Designing a small helical binder for a Kp4 domain protein

An arginine on a loop rich in glycine, serine and cysteine offers a long, positively charged side chain at a site made largely of small residues. The site belongs to a killer toxin Kp4 domain-containing protein from an unclassified Pseudogymnoascus, the target of an 89-residue minibinder. Every structure and every effect on binding described here is computed rather than measured.

Target sequence: MRFSFPTIAVVALGACHATALGINCRGSSNCAGGVSAMSDIADAMDQGIADGNGDRFYDTGAQMACSRTIVAGWVCAFWQFADAKGTLQDGRNYVRSLQNHDCVNCGSVPLAPGNPDVTTGALTVNFVTDACCVPGPTANWCYC

Starting binder sequence: MRRNYKEWKAKQKKLKAFHNKFVANEISVEEMYQFLELIEDIKEILEVDIEELEAKGDLDEDDESLLAFDKKFYEIMTDLYAKVEARLA

This is the structural model for those sequences.
């Protein structure tokens, strides 16, 4: 399914005649305070992989990486719904799908390709009140 | 990657960098004026998006989510602008 997405250009955002693929850029209203959060999440995961932690395993709900918002709170990546779980590298691959979908701050992508329903298992990037890590005062992101 | 989307991401990265300096009280007066200018730029983009969505009618779920996001971001930018102005006063 082609949905309206948060780009002025609306040009490359998804696009097609389709039923919904389940991938979306939705989340908490506080995602508006994320400000470049998806890019931060990708960078955090890239650092974790470069550090040799690509095979680190995360259960459903465990946060993998976090980005500081400009409001009180954080945007973090985690497995969501059903028994979704996997490695840091798996999570990074799904975050790439969110980036390719032009999600700037928040979103969810089903684990099964082409699945229209994120509730069957997803990689989720969304606002949380407590992060798994805290970056230094001038840094924007960290990984767990 | 769309050209406007690339510019939008760059503006957001710049905004976060200014905000970090502002919160840390490590931002110069010149940088505070640049920060205000960027905030106004972002608000103009959001105004256009909001006007287009409100004019569209029959919004689907993604449109409604984007409209809510844009309105919330606009509120955050308005509050931030006032905070930066207050420090300059």

The binder meets the target with two helices. On helix 1, Lys16 forms a salt bridge with target Asp40, while Gln12 and Leu15 rest against target Val35. On helix 3, Asp62 pairs with the target's loop arginine, Arg26, and Phe69, Phe73 and Ile76 cover a nonpolar strip that includes target Ala32, Val35 and Ile70. Each trial changes the best binder so far, called the parent sequence.

The first trial changes arginine 2 to asparagine and methionine 77 to tyrosine. Arg2 lies in a loop with no steady target contact, and Met77, on helix 3, grazes target Ile70. If this pair is tested, it should come out far behind the parent sequence. The variant cannot be placed on the target with confidence, so neither change can be singled out.

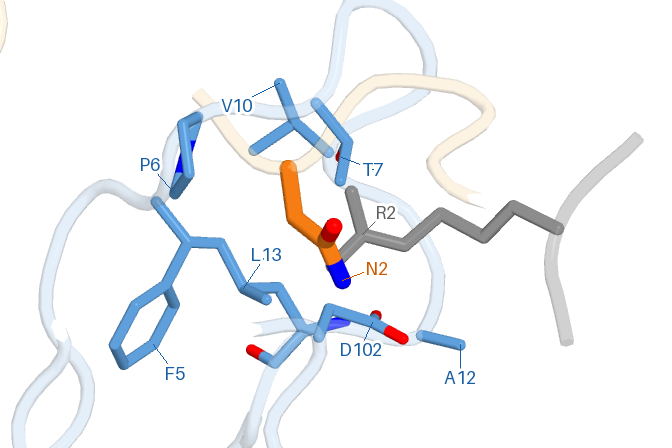
Arginine 2 to asparagine is overlaid on the parent's pose near target Phe5, Pro6 and Asp102, with the old side chain gray, the new one orange and target residues blue. Only one of the repeated predictions is pictured each time, with dashes for its possible hydrogen bonds; the text follows the consensus of the predictions, so the two can differ.

Trial 2 changes valine 48 to threonine and glutamate 51 to lysine, both on helix 2 and neither in lasting contact with the target. The binder bearing them is predicted to stick better than the parent sequence. The new residues also stay off the target, so contacts do not explain the gain. Both changes are carried forward.

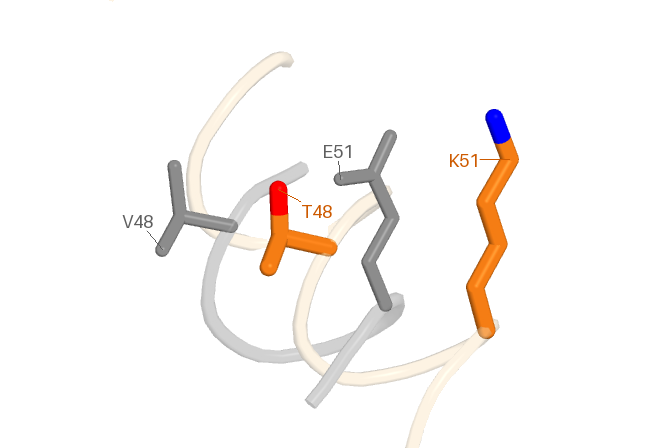
Valine 48 to threonine and glutamate 51 to lysine are shown, with no target residue close enough to draw.

Trial 3 changes phenylalanine 69 to tyrosine and phenylalanine 73 to methionine. Phe69 lies against target Cys31, Ala32 and Asn105, and Phe73 covers target Ala32 and Val35. The predicted binding outlook is negative. Tyr69 loses target Asn105, and Met73 only brushes its two partners. Poorer coverage of the nonpolar strip may be the cause, though either change could be responsible.

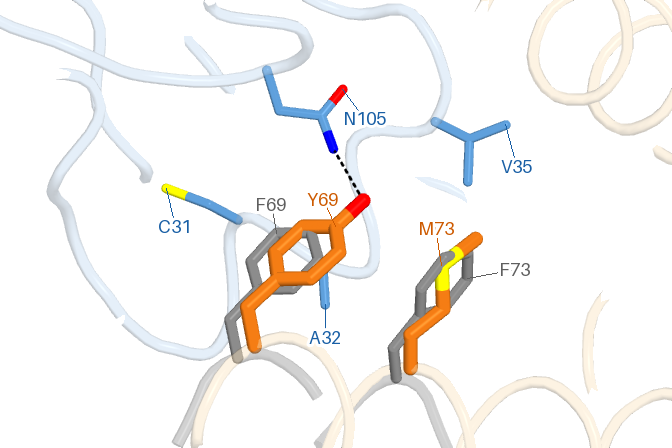
Phenylalanine 69 to tyrosine and phenylalanine 73 to methionine appear beside target Cys31, Ala32, Val35 and Asn105.

Trial 4 changes arginine 2 to lysine and, on helix 1, alanine 10 to methionine. Neither original residue holds on to the target. In this variant, interaction is expected to be disfavoured relative to the parent sequence. The binder shifts on the target, but the new side chains make no steady contact that would explain why.

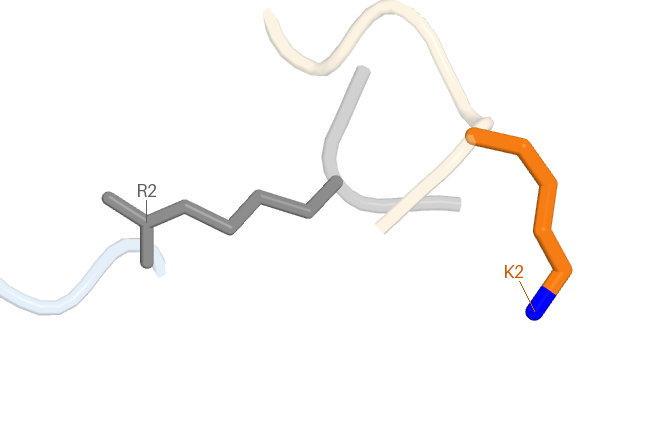
Arginine 2 to lysine is shown with the parent overlaid on the variant's pose and no target residue nearby.

Trial 5 changes only arginine 2 to tryptophan, at the same noncontacting loop position. If tested, it should fall far behind the parent sequence. Trp2 finds no lasting partner, yet binder Gln12 loses its hydrogen bond to the backbone of target Ser36, and binder Phe69 leaves target Asn105. Position 2 seems to matter indirectly, which fits all three replacements.

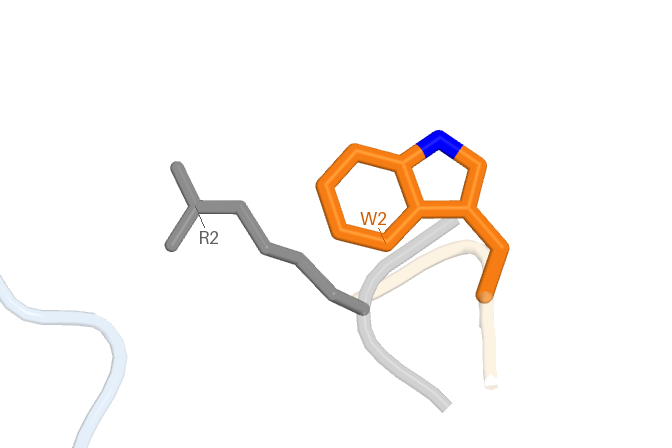
Arginine 2 to tryptophan is shown with the parent overlaid on the variant's pose and no target residue in range.

Trial 6 changes lysine 16 to methionine and isoleucine 76 to tyrosine. Besides pairing with target Asp40, Lys16 hydrogen bonds to target Ser67 and the backbone of target Gly34, Val35 and Arg68. Ile76 touches target Ala32, Ile70 and Val71. This binder is predicted to stick far worse than the parent sequence, and no reliable complex emerges. Methionine cannot replace the bonds of a charged amino group, but the bulky tyrosine may also contribute.

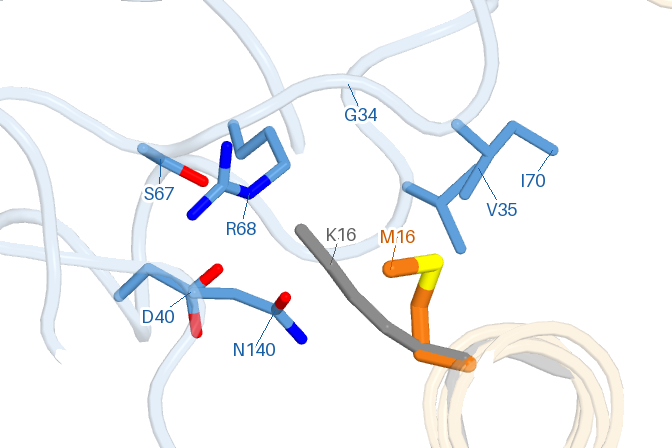
Lysine 16 to methionine is overlaid on the parent's pose among target Gly34, Val35, Asp40, Ser67 and Arg68.

Trial 7 changes isoleucine 76 to phenylalanine, again at the contact with target Ala32, Ile70 and Val71. The computed outlook for binding is strongly negative, and the binder's placement becomes uncertain. A space that suits a compact, branched side chain probably cannot take an aromatic ring, which would also fit the result with tyrosine.

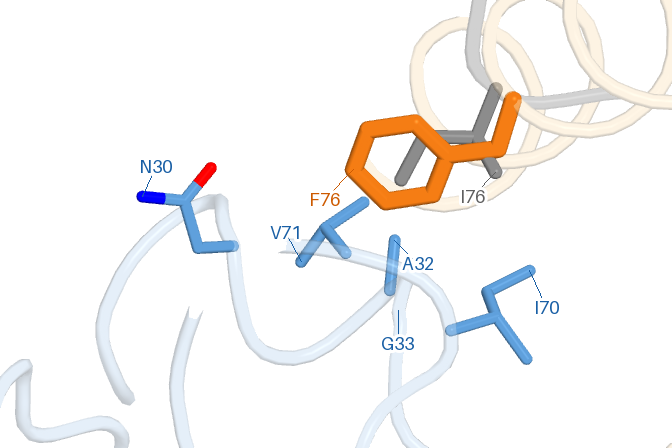
Isoleucine 76 to phenylalanine appears with target Ala32, Gly33, Ile70 and Val71.

Trial 8 changes phenylalanine 73 to tryptophan, over target Ala32 and Val35. Interaction is predicted to be strongly disfavoured, with no dependable bound arrangement. The larger double ring may not fit where the helix lies against these small residues.

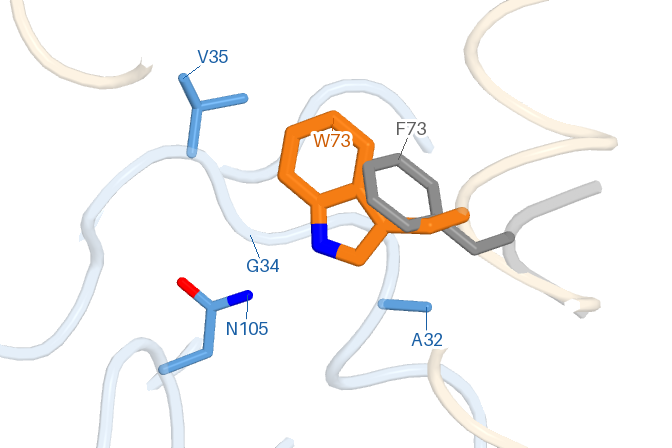
Phenylalanine 73 to tryptophan appears with target Ala32, Gly34, Val35 and Asn105.

Trial 9 changes phenylalanine 69 to methionine, replacing the ring that meets target Cys31, Ala32 and Asn105. If tested, this binder should come out ahead of the parent sequence. Met69 keeps target Cys31 and reaches target Arg26, Gly27 and Ser29, while binder Ser65 gains a hydrogen bond to the backbone of target Gly27. A flexible, unbranched side chain probably follows this loop more closely than a rigid ring can. The change is carried forward.

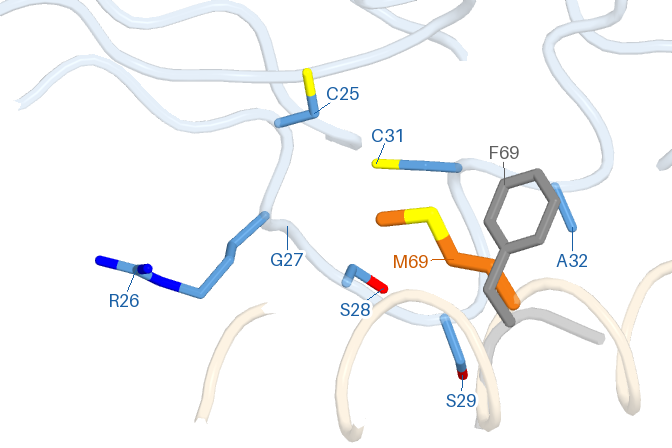
Phenylalanine 69 to methionine appears beside target Arg26, Gly27, Ser29, Cys31 and Ala32.

Trial 10 changes histidine 19 to tyrosine and aspartate 49 to glycine. His19, on helix 1, leans on target Ile70 and hydrogen bonds to its backbone, while Asp49, on helix 2, has no steady target partner. The variant is predicted to stick about as well as the parent sequence, which is retained. Gly49 stays off the target, and Tyr19 keeps the packing without the hydrogen bond, suggesting that this bond is dispensable.

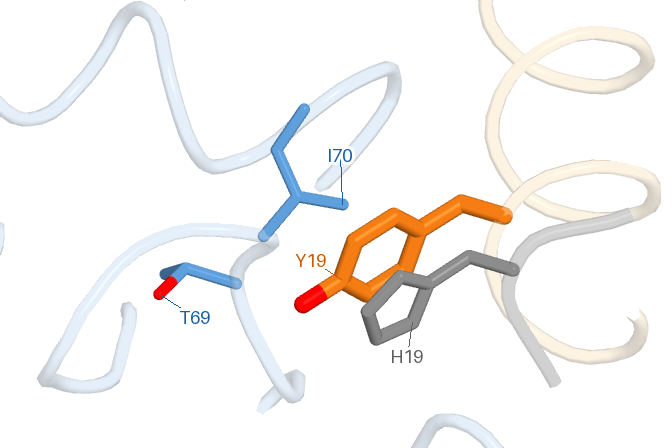
Histidine 19 to tyrosine appears beside target Thr69 and Ile70.

Trial 11 changes lysine 13 to glutamate and histidine 19 to methionine. These helix 1 residues hydrogen bond to target Ser39 and Ile70, respectively. The predicted binding outlook is negative. Glu13 bonds to target Ser36 instead, Met19 keeps only the packing, and binder Lys16 loses its bonds to target Gly34, Ser67 and Arg68. Disturbance of that network is a plausible cause, although it cannot be traced to one change.

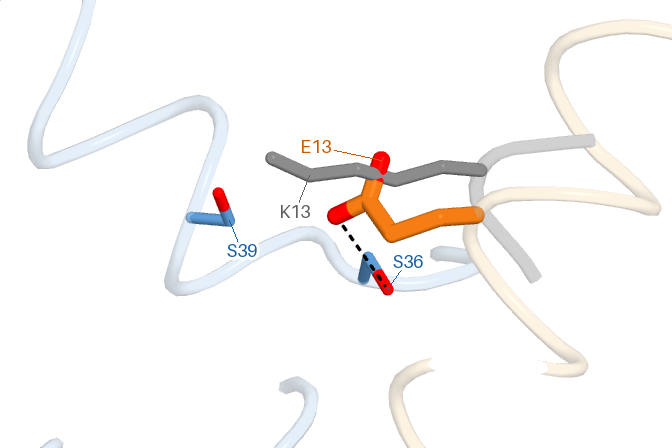
Lysine 13 to glutamate appears with target Ser36 and Ser39.

Trial 12 changes lysine 9 to leucine and aspartate 49 to glycine. Lys9, on helix 1, just reaches target Ser36, and Asp49 lies outside the interface. Interaction is expected to be favoured over that of the parent sequence. Leu9 settles against target Ser36, while Gly49 makes no steady contact. The added packing is the likelier explanation, but leucine is not tried alone. Both changes are carried forward.

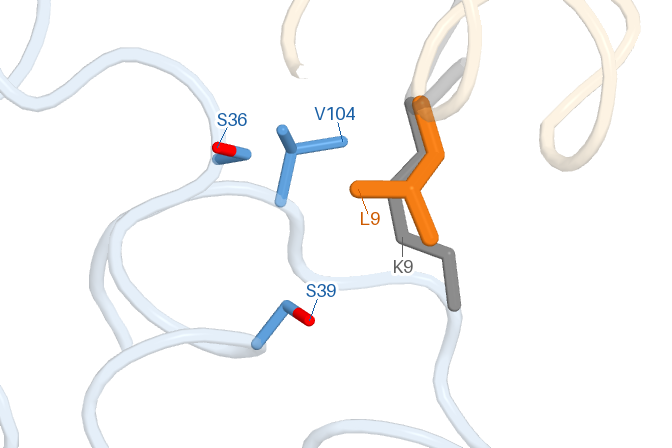
Lysine 9 to leucine appears with target Ser36, Ser39 and Val104.

Trial 13 changes lysine 13 to asparagine and phenylalanine 73 to isoleucine. Lys13 bonds to target Ser39, and Phe73 spans target Ala32 and Val35. If tested, the pair should trail the parent sequence by a wide margin. Asn13 switches to target Ser36, and Ile73 loses target Val35. The binder shifts, and its Gln12 and Lys16 lose bonds to the target backbone from Gly34 to Ser36. Either shorter side chain may have loosened the hold on this loop.

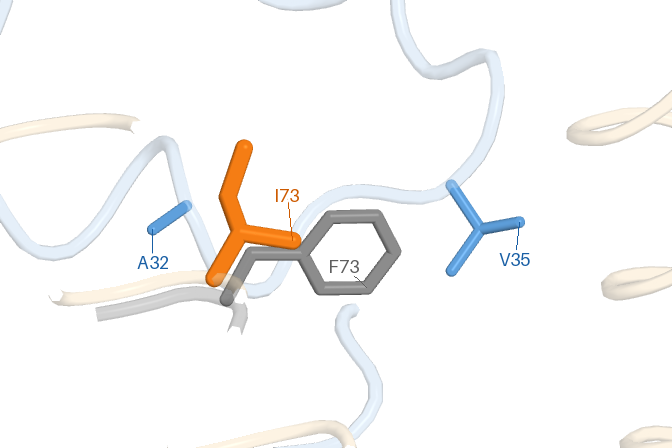
Phenylalanine 73 to isoleucine appears with target Ala32 and Val35.

Trial 14 changes leucine 80 to phenylalanine, where helix 3 lightly touches target Ile70. This binder is predicted to stick about as well as the parent sequence, so leucine stays. Phe80 makes fuller contact with target Ile70, but more packing on a residue already covered by the binder seems to add little.

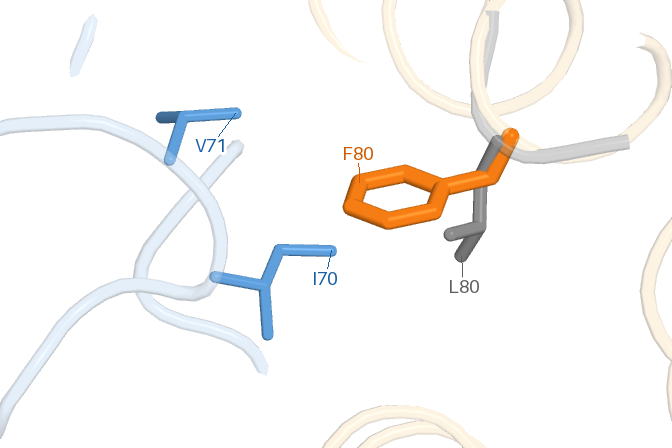
Leucine 80 to phenylalanine appears with target Ile70 and Val71.

Trial 15 changes aspartate 62 to glutamine and methionine 69 to leucine. Asp62 forms the salt bridge with target Arg26, and Met69 lies along target Arg26, Gly27 and Cys31. The computed binding outlook is strongly negative. Gln62 has no steady target partner, Leu69 meets only target Ala32, and the binder shifts, shedding some helix 1 contacts. Lost charge and shorter reach could each release the arginine loop.

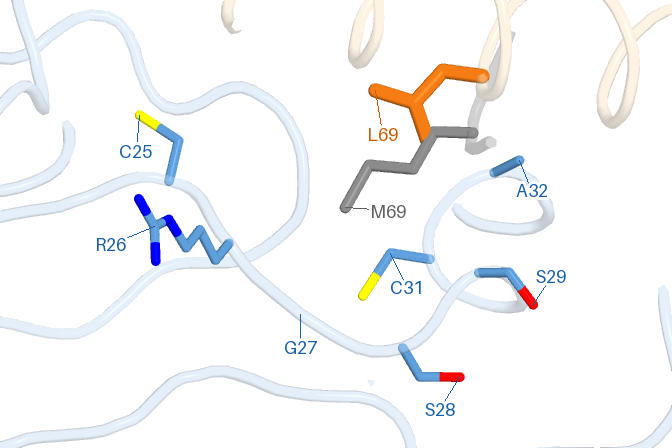
Methionine 69 to leucine appears beside target Arg26, Gly27, Cys31 and Ala32.

Trial 16 changes histidine 19 to tyrosine alone, at the contact with target Ile70. Interaction is predicted to be essentially unaffected, and the parent sequence stands. Tyr19 again packs without the hydrogen bond, while binder Lys16 leaves target Ile70 and binder Ser65 loses its bond to target Gly27. Evidently some modelled contacts can be spared.

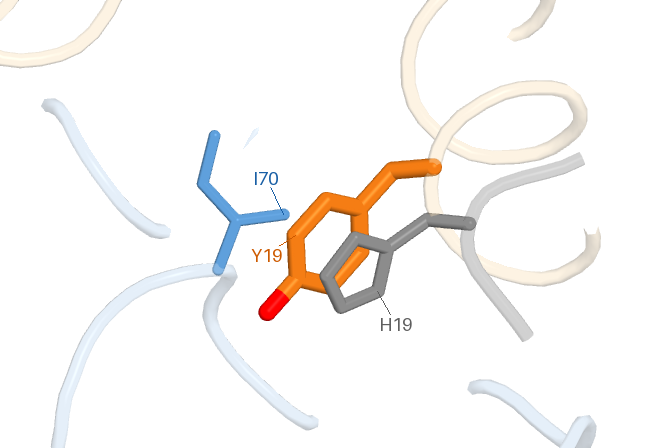
Histidine 19 to tyrosine appears against target Ile70.

Trial 17 changes aspartate 60 to tyrosine and serine 65 to glutamate. Asp60 is a loop residue off the interface, while Ser65, on helix 3, touches target Arg26 and bonds to target Gly27. If tested, this variant should come out far behind the parent sequence. Tyr60 makes no steady contact. Glu65 forms a salt bridge with target Arg26, but binder Asp62 loses its own, and binder Met69 trades target Arg26 and Gly27 for Ala32. The new acid may compete with the existing arrangement, though an effect of Tyr60 cannot be excluded.

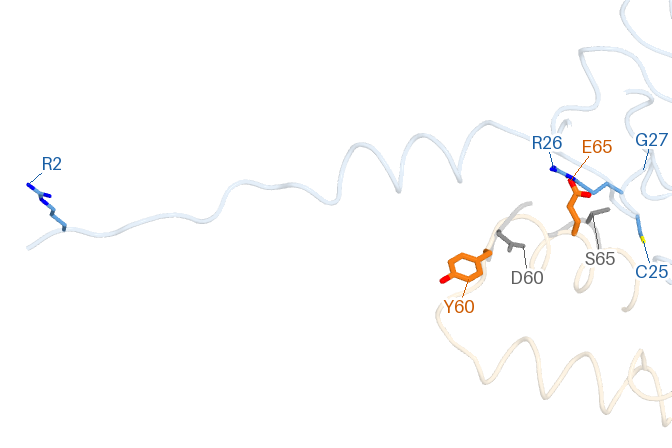
Serine 65 to glutamate and aspartate 60 to tyrosine appear with target Arg2, Cys25, Arg26 and Gly27.

Trial 18 changes lysine 16 to tyrosine and serine 65 to tryptophan. Lys16 holds the polar network around target Asp40, and Ser65 sits against target Arg26 and Gly27. The binder bearing both is predicted to stick far worse than the parent sequence, and it finds no convincing position on the target. Loss of the lysine's bonds, crowding by either ring, or both could account for this.

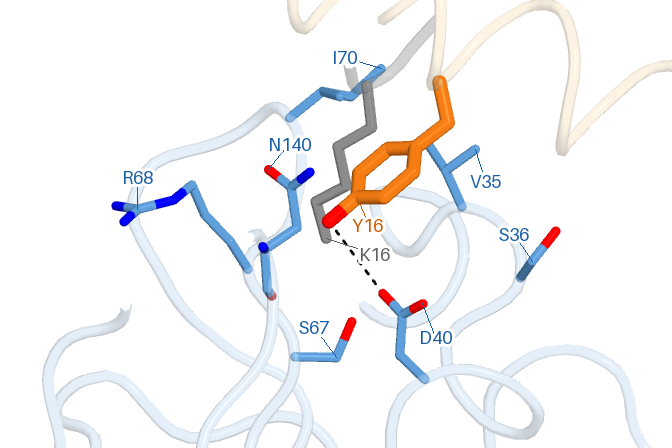
Lysine 16 to tyrosine appears among target Val35, Asp40, Ser67, Arg68 and Asn140.

The best design is the one from trial 12, predicted to bind far better than the start and modelled with a confident interface. It carries lysine 9 to leucine, valine 48 to threonine, aspartate 49 to glycine, glutamate 51 to lysine and phenylalanine 69 to methionine.

Final binder sequence: MRRNYKEWLAKQKKLKAFHNKFVANEISVEEMYQFLELIEDIKEILETGIKELEAKGDLDEDDESLLAMDKKFYEIMTDLYAKVEARLA

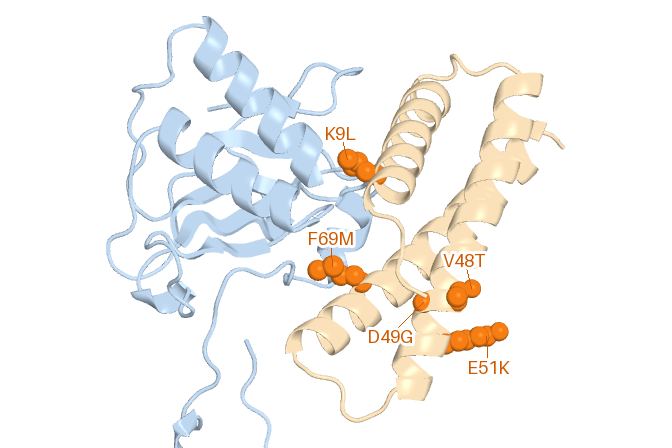
The whole final complex shows the target in pale blue and the binder in pale orange, with side chains that differ from the start as orange spheres.

On the binder's helix 1, the predictions favour a lysine at position 16, whose charged tip can reach target Asp40 and the surrounding backbone. Leu9 and Gln12 support it against target Ser36, as does Lys13 at target Ser39. Position 19 accepts histidine or tyrosine against target Ile70.

On helix 3, they favour an acid at 62, a small serine at 65 and a flexible methionine at 69 along the target's Arg26 loop. Of these, only the methionine's benefit is shown by a single change. Binder Phe73 and Ile76 then cover the nonpolar strip, where fit appears to count for more than bulk.

The predictions argue against tryptophan at 73, an aromatic ring at 76 and replacement of binder Arg2, despite its lack of steady contact. Less directly, paired changes warn against removing the charges at 16 and 62, replacing Lys13, exchanging the ring at 73 for an aliphatic chain, or adding a competing acid at 65.